User: An aspartate sits beside a patch of leucines on the helical surface of my target, an anti-sigma factor antagonist from Streptomycetaceae.

The target sequence is: MSTLGINVSEAPPRTTIALTGELDLETCPQVTTVTDELRLRGTTLRVDLSGVTFIGSTSLNMLLSLRLRAEAEGGTLELTGLQHQAERVLALTGTRDLFRILPSVPPVAPGVVGACC

The starting nanobody is: EVQLVESGGGLVQAGDSLRLSCTASGRFYNIFTLAWFRQAPGKEREFVSVISLLRGNTDYADSVRGRFSISADSAKNTVYLQMNSLKPEDTAVYYCAVSKLFSPGPPREPGEYDHWGQGTQVTVSS

The predicted pose of the binder on its target:
Amino acid sequence: MSTLGINVSEAPPRTTIALTGELDLETCPQVTTVTDELRLRGTTLRVDLSGVTFIGSTSLNMLLSLRLRAEAEGGTLELTGLQHQAERVLALTGTRDLFRILPSVPPVAPGVVGACC
Amino acid sequence: EVQLVESGGGLVQAGDSLRLSCTASGRFYNIFTLAWFRQAPGKEREFVSVISLLRGNTDYADSVRGRFSISADSAKNTVYLQMNSLKPEDTAVYYCAVSKLFSPGPPREPGEYDHWGQGTQVTVSS
């Protein structure tokens, strides 16, 4: 049985949904139940995927549906915390440009800038 | 379940215009692609036009390119097919179809579509 933790943090104009665990056919409806209660007009909905190591077609369709809803209601969807597998799925499916993706900031190493001085 | 209702068909003369509508019941944020197909008597169903609801890009069959225009109104859950400069060869039952599965390119094959409307008749007299 798949399990998913969902943490909602509201700090207008942003709402952050942090997902932890498995995001699949059994658990994606739990996310939809939560997001159905949100008013998206004039807000940024941020989905934090840092606790999700694997995405597939079901989770991709859920995220694409959230993007369409946000656009229709006058809000914005952002993704953050994509892990390597998720990044690869978005690249292979050609869907990366359909999302506003925030840069991942590693806890230790900032992005390498070729500052040769 | 999604239900699709086409409207706007009718009998017109060659050179006239018609606008078809396809309305999805309820609010559907999981419909990614909508297409129009048509079927003339004794012929196979053929692709007419498609729009991606995610990207907004469109495509058309060569036989209608430049004469037909597809557009969407997401606030009304409706997609339109504007048909200008109609010819007797455009006579057919027109169907809207939707896909709930993401596809990188807008699909042209009927088998790529999950749900279909009942059709609306367009008849173009010479």
């Amino acid at each position: 049985m798949s399990t998913l933790g969902i943490n909602v943090s509201e700090a207008p104009p942003r709402t952050t949904i942090a997902l932890t665990g498995e995001l699949d056919l059994e658990t994606c409806p739990q996310v939809t139940t939560v997001t159905d209660e949100l008013r998206l007009r004039g807000t940024t909905l941020r989905v934090d995927l840092s606790g999700v190591t694997f995405i597939g077609s079901t989770s991709l369709n859920m995220l694409l549906s959230l993007r369409l809803r946000a656009e229709a209601e006058g809000g914005t969807l952002e993704l953050t915390g994509l892990q390597h597998q998720a990044e690869r799925v978005l690249a292979l499916t050609g869907t990366r440009d359909l999302f506003r993706i925030l840069p991942s900031v590693p806890p230790v190493a900032p992005g390498v800038v070729g500052a040769c001085c | 379940e999604v239900q699709l209702v086409e409207s706007g068909g009718g009998l017109v003369q060659a050179g006239d215009s018609l606008r078809l509508s396809c309305t999805a019941s309820g609010r559907f944020y999981n419909i990614f692609t909508l297409a129009w197909f048509r079927q003339a008597p004794g012929k196979e169903r053929e692709f007419v036009s498609v729009i991606s609801l995610l990207r907004g890009n469109t495509d058309y069959a060569d036989s209608v390119r430049g004469r037909f225009s597809i557009s969407a109104d997401s606030a009304k859950n409706t997609v339109y097919l504007q048909m200008n400069s109609l010819k007797p060869e455009d006579t057919a039952v027109y169907y809207c179809a939707v896909s709930k599965l993401f596809s990188p390119g807008p699909p042209r094959e009927p088998g790529e579509y999950d749900h279909w409307g009942q059709g609306t008749q367009v008849t173009v007299s010479s």

How do they meet?

Model: All structures and binding effects here are inferred by computation, not observed. Numbering is sequential along each chain, without an antibody scheme.

That aspartate, Asp97, forms a salt bridge with Arg55 in the binder's CDR2 loop. The binder's Phe32 in CDR1, Leu54 in CDR2 and Phe102 in CDR3 gather around target Leu64, while its Tyr29 in CDR1 lies farther along the same target helix. This design is the first incumbent, the best so far, on which candidates are built.

User: In the binder, is histidine in place of Asn30, with serine in place of Phe32, harmful or helpful?

Model: Very harmful, the predictions suggest. In CDR1, Asn30 only grazes target Ser65, but Phe32 rests against target Asn61, Leu64 and Leu68. The candidate has no reliable pose, so its contacts are unknown. A small, polar serine probably cannot cover those leucines.

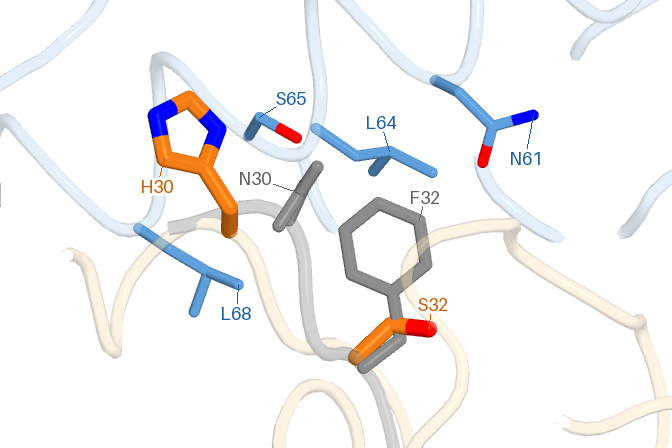
Serine in place of Phe32 and histidine in place of Asn30, with old side chains gray, new ones orange, and target Asn61, Leu64, Ser65 and Leu68 blue. Here and below, any dashes link polar atoms that lie close in one sampled model; the text follows the consensus of the predictions, so the two can differ.

User: Predict how leucine in place of Ile31 and glycine in place of Arg55 affect complex formation.

Model: Complex formation is predicted to be disfavoured. Ile31 in CDR1 merely brushes target Leu68, whereas Arg55 pairs with target Asp97, hydrogen-bonds to the Gly94 backbone and leans on Leu98. No dependable pose emerges, but glycine has no side chain for those jobs.

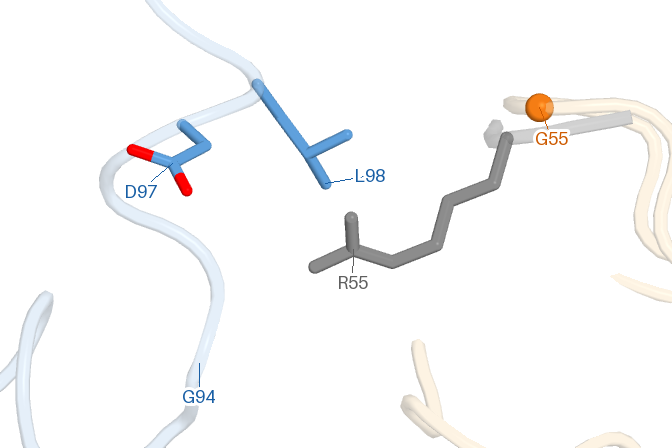
Glycine in place of Arg55, near target Gly94, Asp97 and Leu98.

User: Is isoleucine in place of Tyr29, with lysine in place of Arg55, likely to strengthen binding?

Model: No, it is expected to weaken it greatly. Tyr29 lies against target Arg69 and Ala72 and makes a backbone hydrogen bond to Ser65. The new contacts are uncertain. Isoleucine lacks the flat ring, and lysine keeps arginine's charge without its forked hydrogen-bonding group, so either could be responsible.

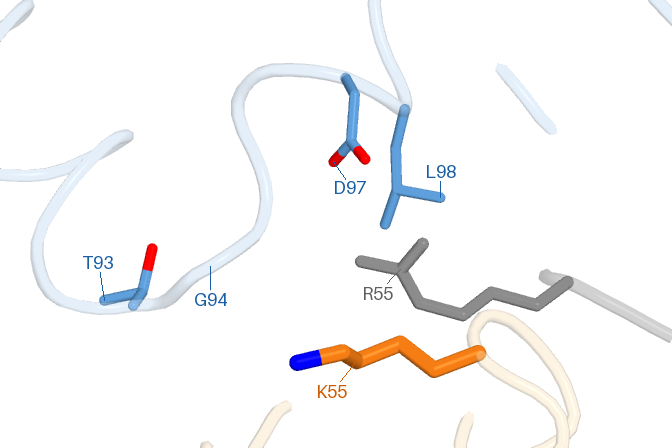
Lysine in place of Arg55, near target Thr93, Gly94, Asp97 and Leu98.

User: Aspartate in place of Tyr29, serine in place of Phe32: good idea or bad idea for binding?

Model: Bad idea; predicted binding drops sharply. Two rings that cover the target helix between Asn61 and Ala72 give way to short polar groups. The candidate cannot be placed with confidence, but lost packing is a plausible cause.

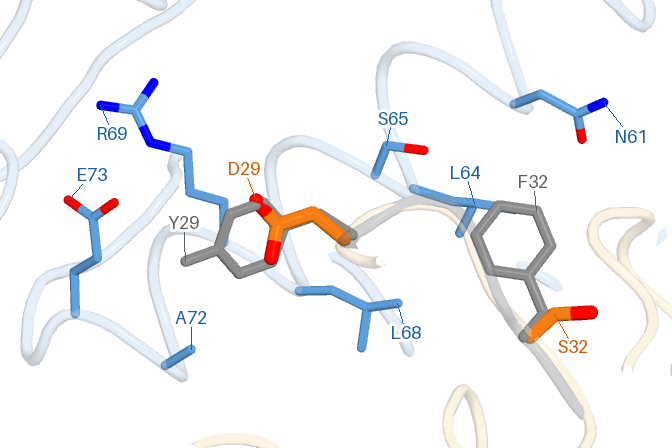
Aspartate in place of Tyr29 and serine in place of Phe32, laid onto the incumbent's pose near target Leu64, Leu68, Arg69 and Ala72.

User: What does leucine in place of Ile31, with asparagine in place of Arg55, do to affinity?

Model: It is predicted to lower it, and the pose is unresolved. Leucine is a mild change at the edge of target Leu68. Asparagine can hydrogen-bond, but it is short and neutral, so it cannot reproduce the salt bridge to target Asp97.

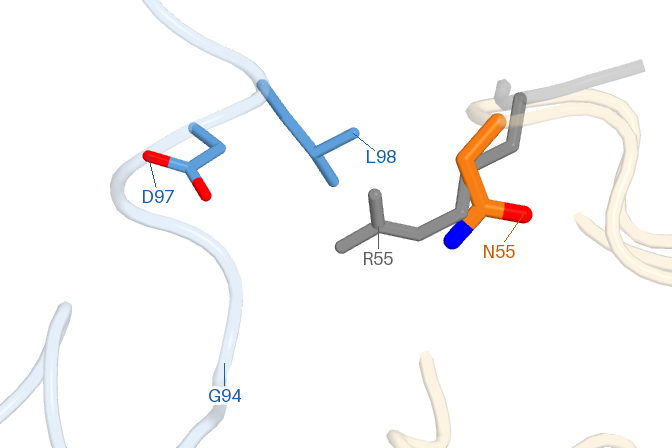
Asparagine in place of Arg55, near target Gly94, Asp97 and Leu98.

User: Is isoleucine in place of Leu53, with alanine in place of Arg55, harmful or helpful?

Model: Very harmful, as computed. Leu53 in CDR2 only skims target Leu68. There is no trustworthy pose, but alanine is presumably too short to reach target Asp97, and isoleucine's branch near the backbone may also disturb the loop.

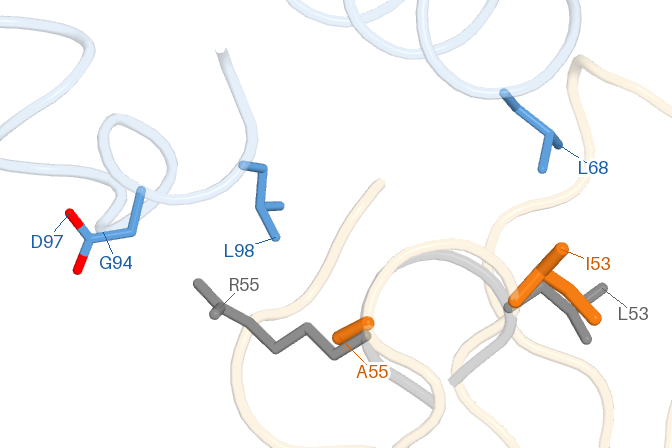
Alanine in place of Arg55 and isoleucine in place of Leu53, near target Leu68, Gly94, Asp97 and Leu98.

User: Predict the outcome for valine in place of Phe32, arginine in place of Lys100 and methionine in place of Phe102.

Model: Complex formation is predicted to be strongly disfavoured. Phe102 sits against target Leu64 and Thr95, while Lys100, also in CDR3, hardly reaches target Asn61. The new arrangement is unknown, but removing both rings from around Leu64 probably leaves it poorly covered.

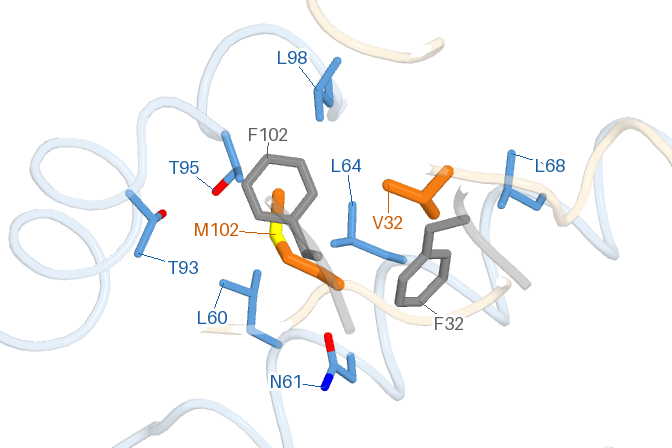
Methionine in place of Phe102 and valine in place of Phe32, near target Asn61, Leu64, Leu68 and Thr95.

User: Is isoleucine in place of Phe32, with phenylalanine in place of Arg55, likely to strengthen binding?

Model: No, much weaker binding is expected, with no settled pose. Both newcomers are hydrophobic, yet isoleucine lacks a broad face for the target's leucines, and phenylalanine offers no charge to target Asp97. Either loss may matter.

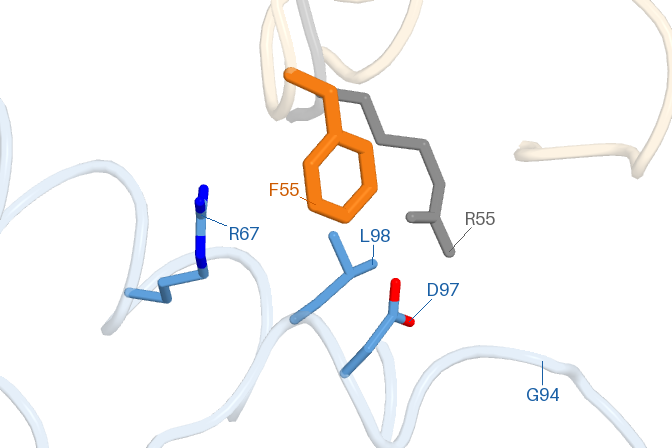
Phenylalanine in place of Arg55, laid onto the incumbent's pose near target Arg67, Gly94, Asp97 and Leu98.

User: Isoleucine in place of Asn30, tryptophan in place of Phe102, serine in place of Pro104: good idea or bad?

Model: Bad idea; modelled binding falls steeply, and the new contacts are unclear. Tryptophan may be too bulky beside target Leu64 and Thr95. Pro104 has no lasting target contact but could stiffen CDR3, and isoleucine removes a polar group near target Ser65.

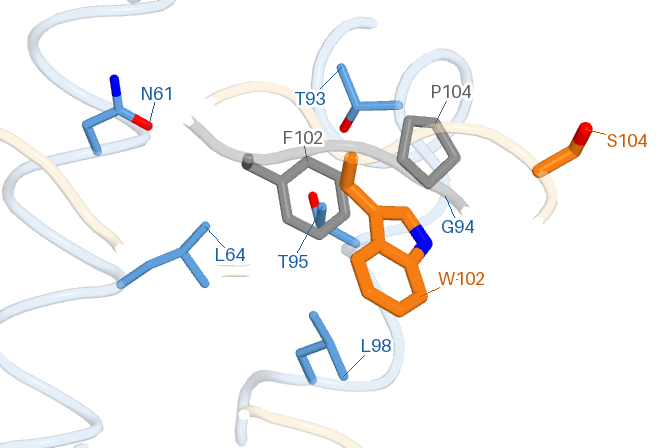
Tryptophan in place of Phe102 and serine in place of Pro104, with target Asn61, Leu64, Thr95 and Leu98.

User: What does tryptophan in place of Phe32, with tyrosine in place of Leu101, do to affinity?

Model: It lowers predicted affinity greatly. Leu101 in CDR3 only grazes target Asn61. Without a reliable pose the cause is open, but the space over target Leu64 and Leu68 may fit phenylalanine better than a larger ring system.

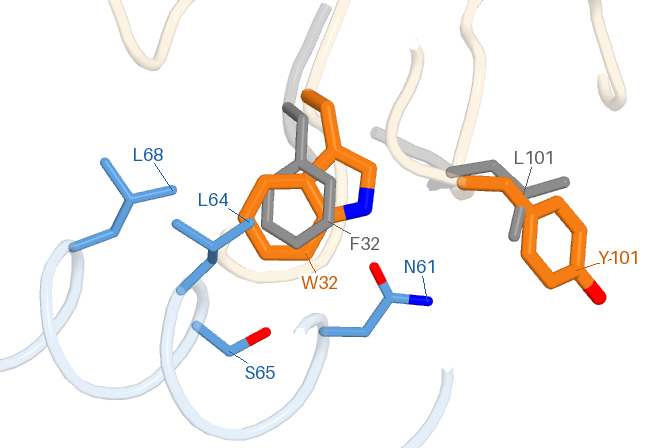
Tryptophan in place of Phe32 and tyrosine in place of Leu101, near target Asn61, Leu64, Ser65 and Leu68.

User: Is leucine in place of Lys100, with arginine in place of Leu101, harmful or helpful?

Model: Helpful, the predictions suggest, so this candidate becomes the incumbent. Both old residues brush target Asn61. Leu100 still does, while Arg101 makes no persistent contact. These contacts do not explain the gain.

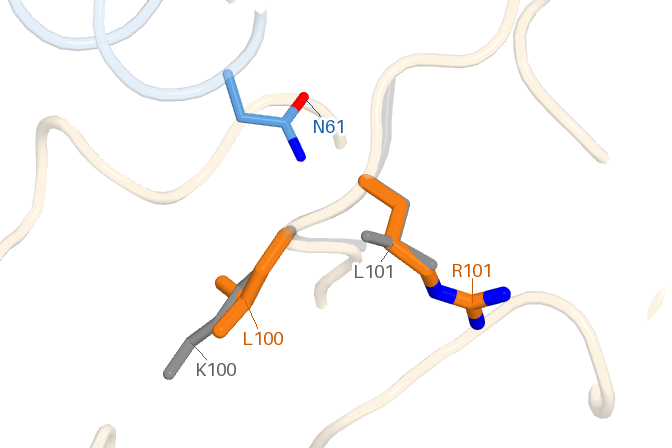
Leucine in place of Lys100 and arginine in place of Leu101, near target Asn61.

User: Predict the outcome for glutamine in place of Phe32 and methionine in place of Arg55.

Model: Complex formation is predicted to be heavily disfavoured. In the incumbent, Phe32 covers target Asn61, Leu64, Ser65 and Leu68. The candidate's pose is uncertain, but polar glutamine probably suits that patch poorly, and methionine has length without a charge for target Asp97.

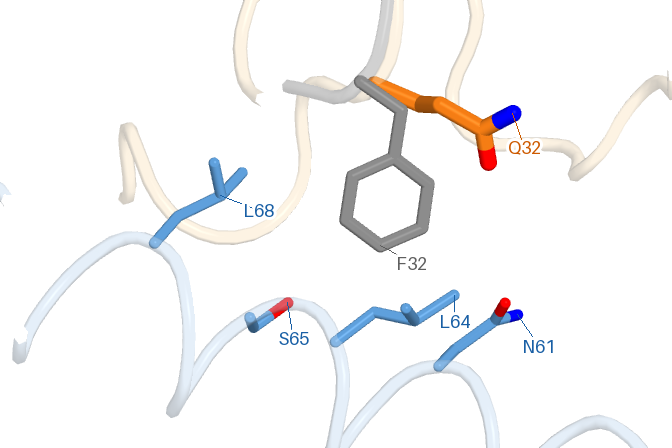
Glutamine in place of Phe32, laid onto the incumbent's pose near target Asn61, Leu64, Ser65 and Leu68.

User: Is aspartate in place of Thr33, with threonine in place of Ser99, likely to strengthen binding?

Model: Yes, that is the prediction, and both replacements join the incumbent. Neither position 33 in CDR1 nor 99 in CDR3 touches the target consistently, before or after. Elsewhere, Tyr29 loses its contact with target Ala72, and Leu54 its backbone hydrogen bond to target Arg67, so the contacts leave the improvement unexplained.

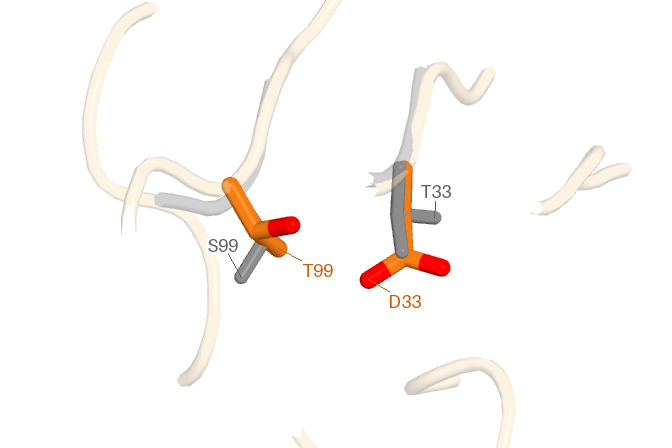
Aspartate in place of Thr33 and threonine in place of Ser99, with no target residue close enough to draw.

User: Phenylalanine in place of Arg55, leucine in place of Pro106: good idea or bad?

Model: Bad idea; computed binding drops. Phe55 still leans on target Leu98, but the salt bridge to Asp97 and the hydrogen bond to Gly94 are gone. Position 106 in CDR3 has no regular target contact either way, so those polar losses are the likelier cause.

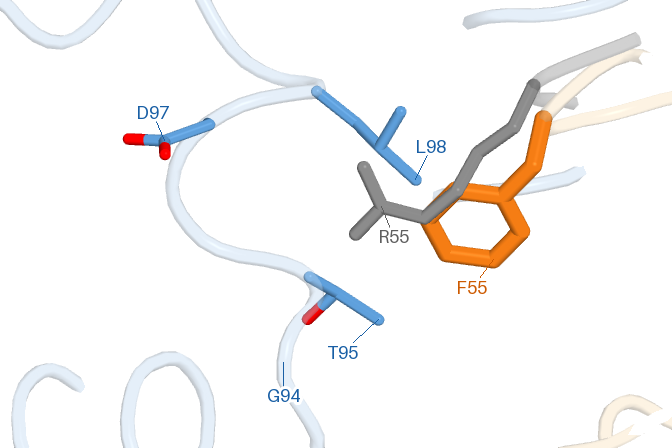
Phenylalanine in place of Arg55, near target Gly94, Thr95, Asp97 and Leu98.

User: What do valine in place of Leu34, alanine in place of Ser103 and leucine in place of Pro106 do to affinity?

Model: They raise predicted affinity, and all three are kept. Position 34 in CDR1 and the two CDR3 positions make no sustained target contact in either design, but Leu54 regains its backbone hydrogen bond to target Arg67. The loops may settle differently, though no single replacement can be credited.

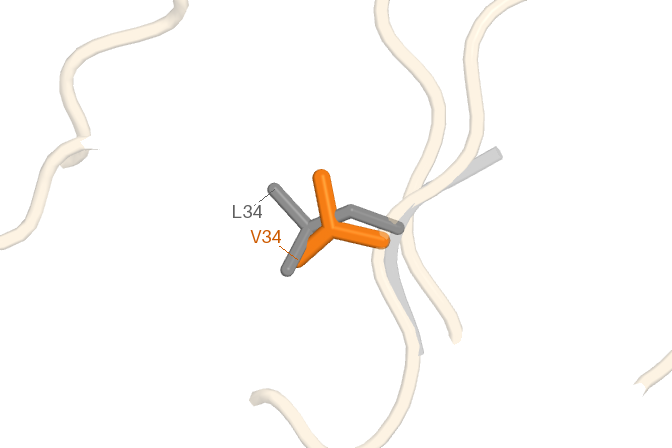
Valine in place of Leu34, with no target residue close enough to draw.

User: Which design is best overall?

Model: This last incumbent, which is predicted to bind far better than the start: EVQLVESGGGLVQAGDSLRLSCTASGRFYNIFDVAWFRQAPGKEREFVSVISLLRGNTDYADSVRGRFSISADSAKNTVYLQMNSLKPEDTAVYYCAVTLRFAPGLPREPGEYDHWGQGTQVTVSS

It carries Asp33, Val34, Thr99, Leu100, Arg101, Ala103 and Leu106.

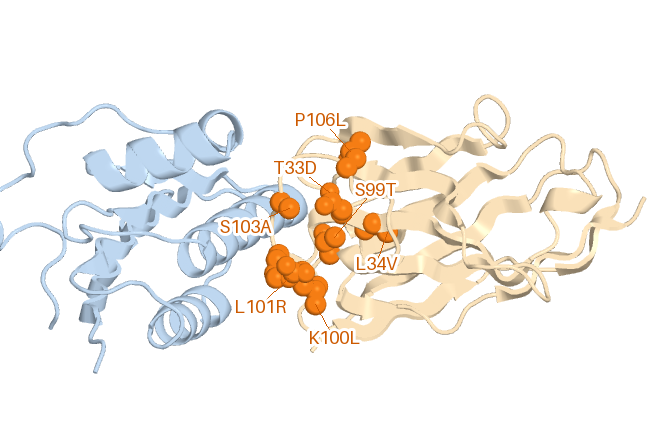
The final complex, with the target pale blue, the binder pale orange and side chains that differ from the start as orange spheres.

User: What does this target want from a binder?

Model: The predictions favour a hydrophobic cluster of binder Phe32, Leu54 and Phe102 over target Leu64, Leu68, Thr95 and Leu98. Beside it, they favour arginine at binder position 55, reaching target Asp97 and the Gly94 backbone, and Tyr29 lying against target Arg69.

Polar contacts rim the confidently modelled final interface. Binder Arg27 pairs with target Asp36, and Asn30 and the Tyr29 backbone hydrogen-bond to target Ser65. The backbones of Leu54 and Phe102 bond to target Arg67 and Asn61, respectively.

The predictions argue against replacing Phe32 or Arg55 and, on fewer examples, Tyr29 or Phe102, even with similar side chains, although those replacements always come with others. The predicted gains come from keeping that core and varying nearby CDR1 and CDR3 residues that touch the target little or not at all.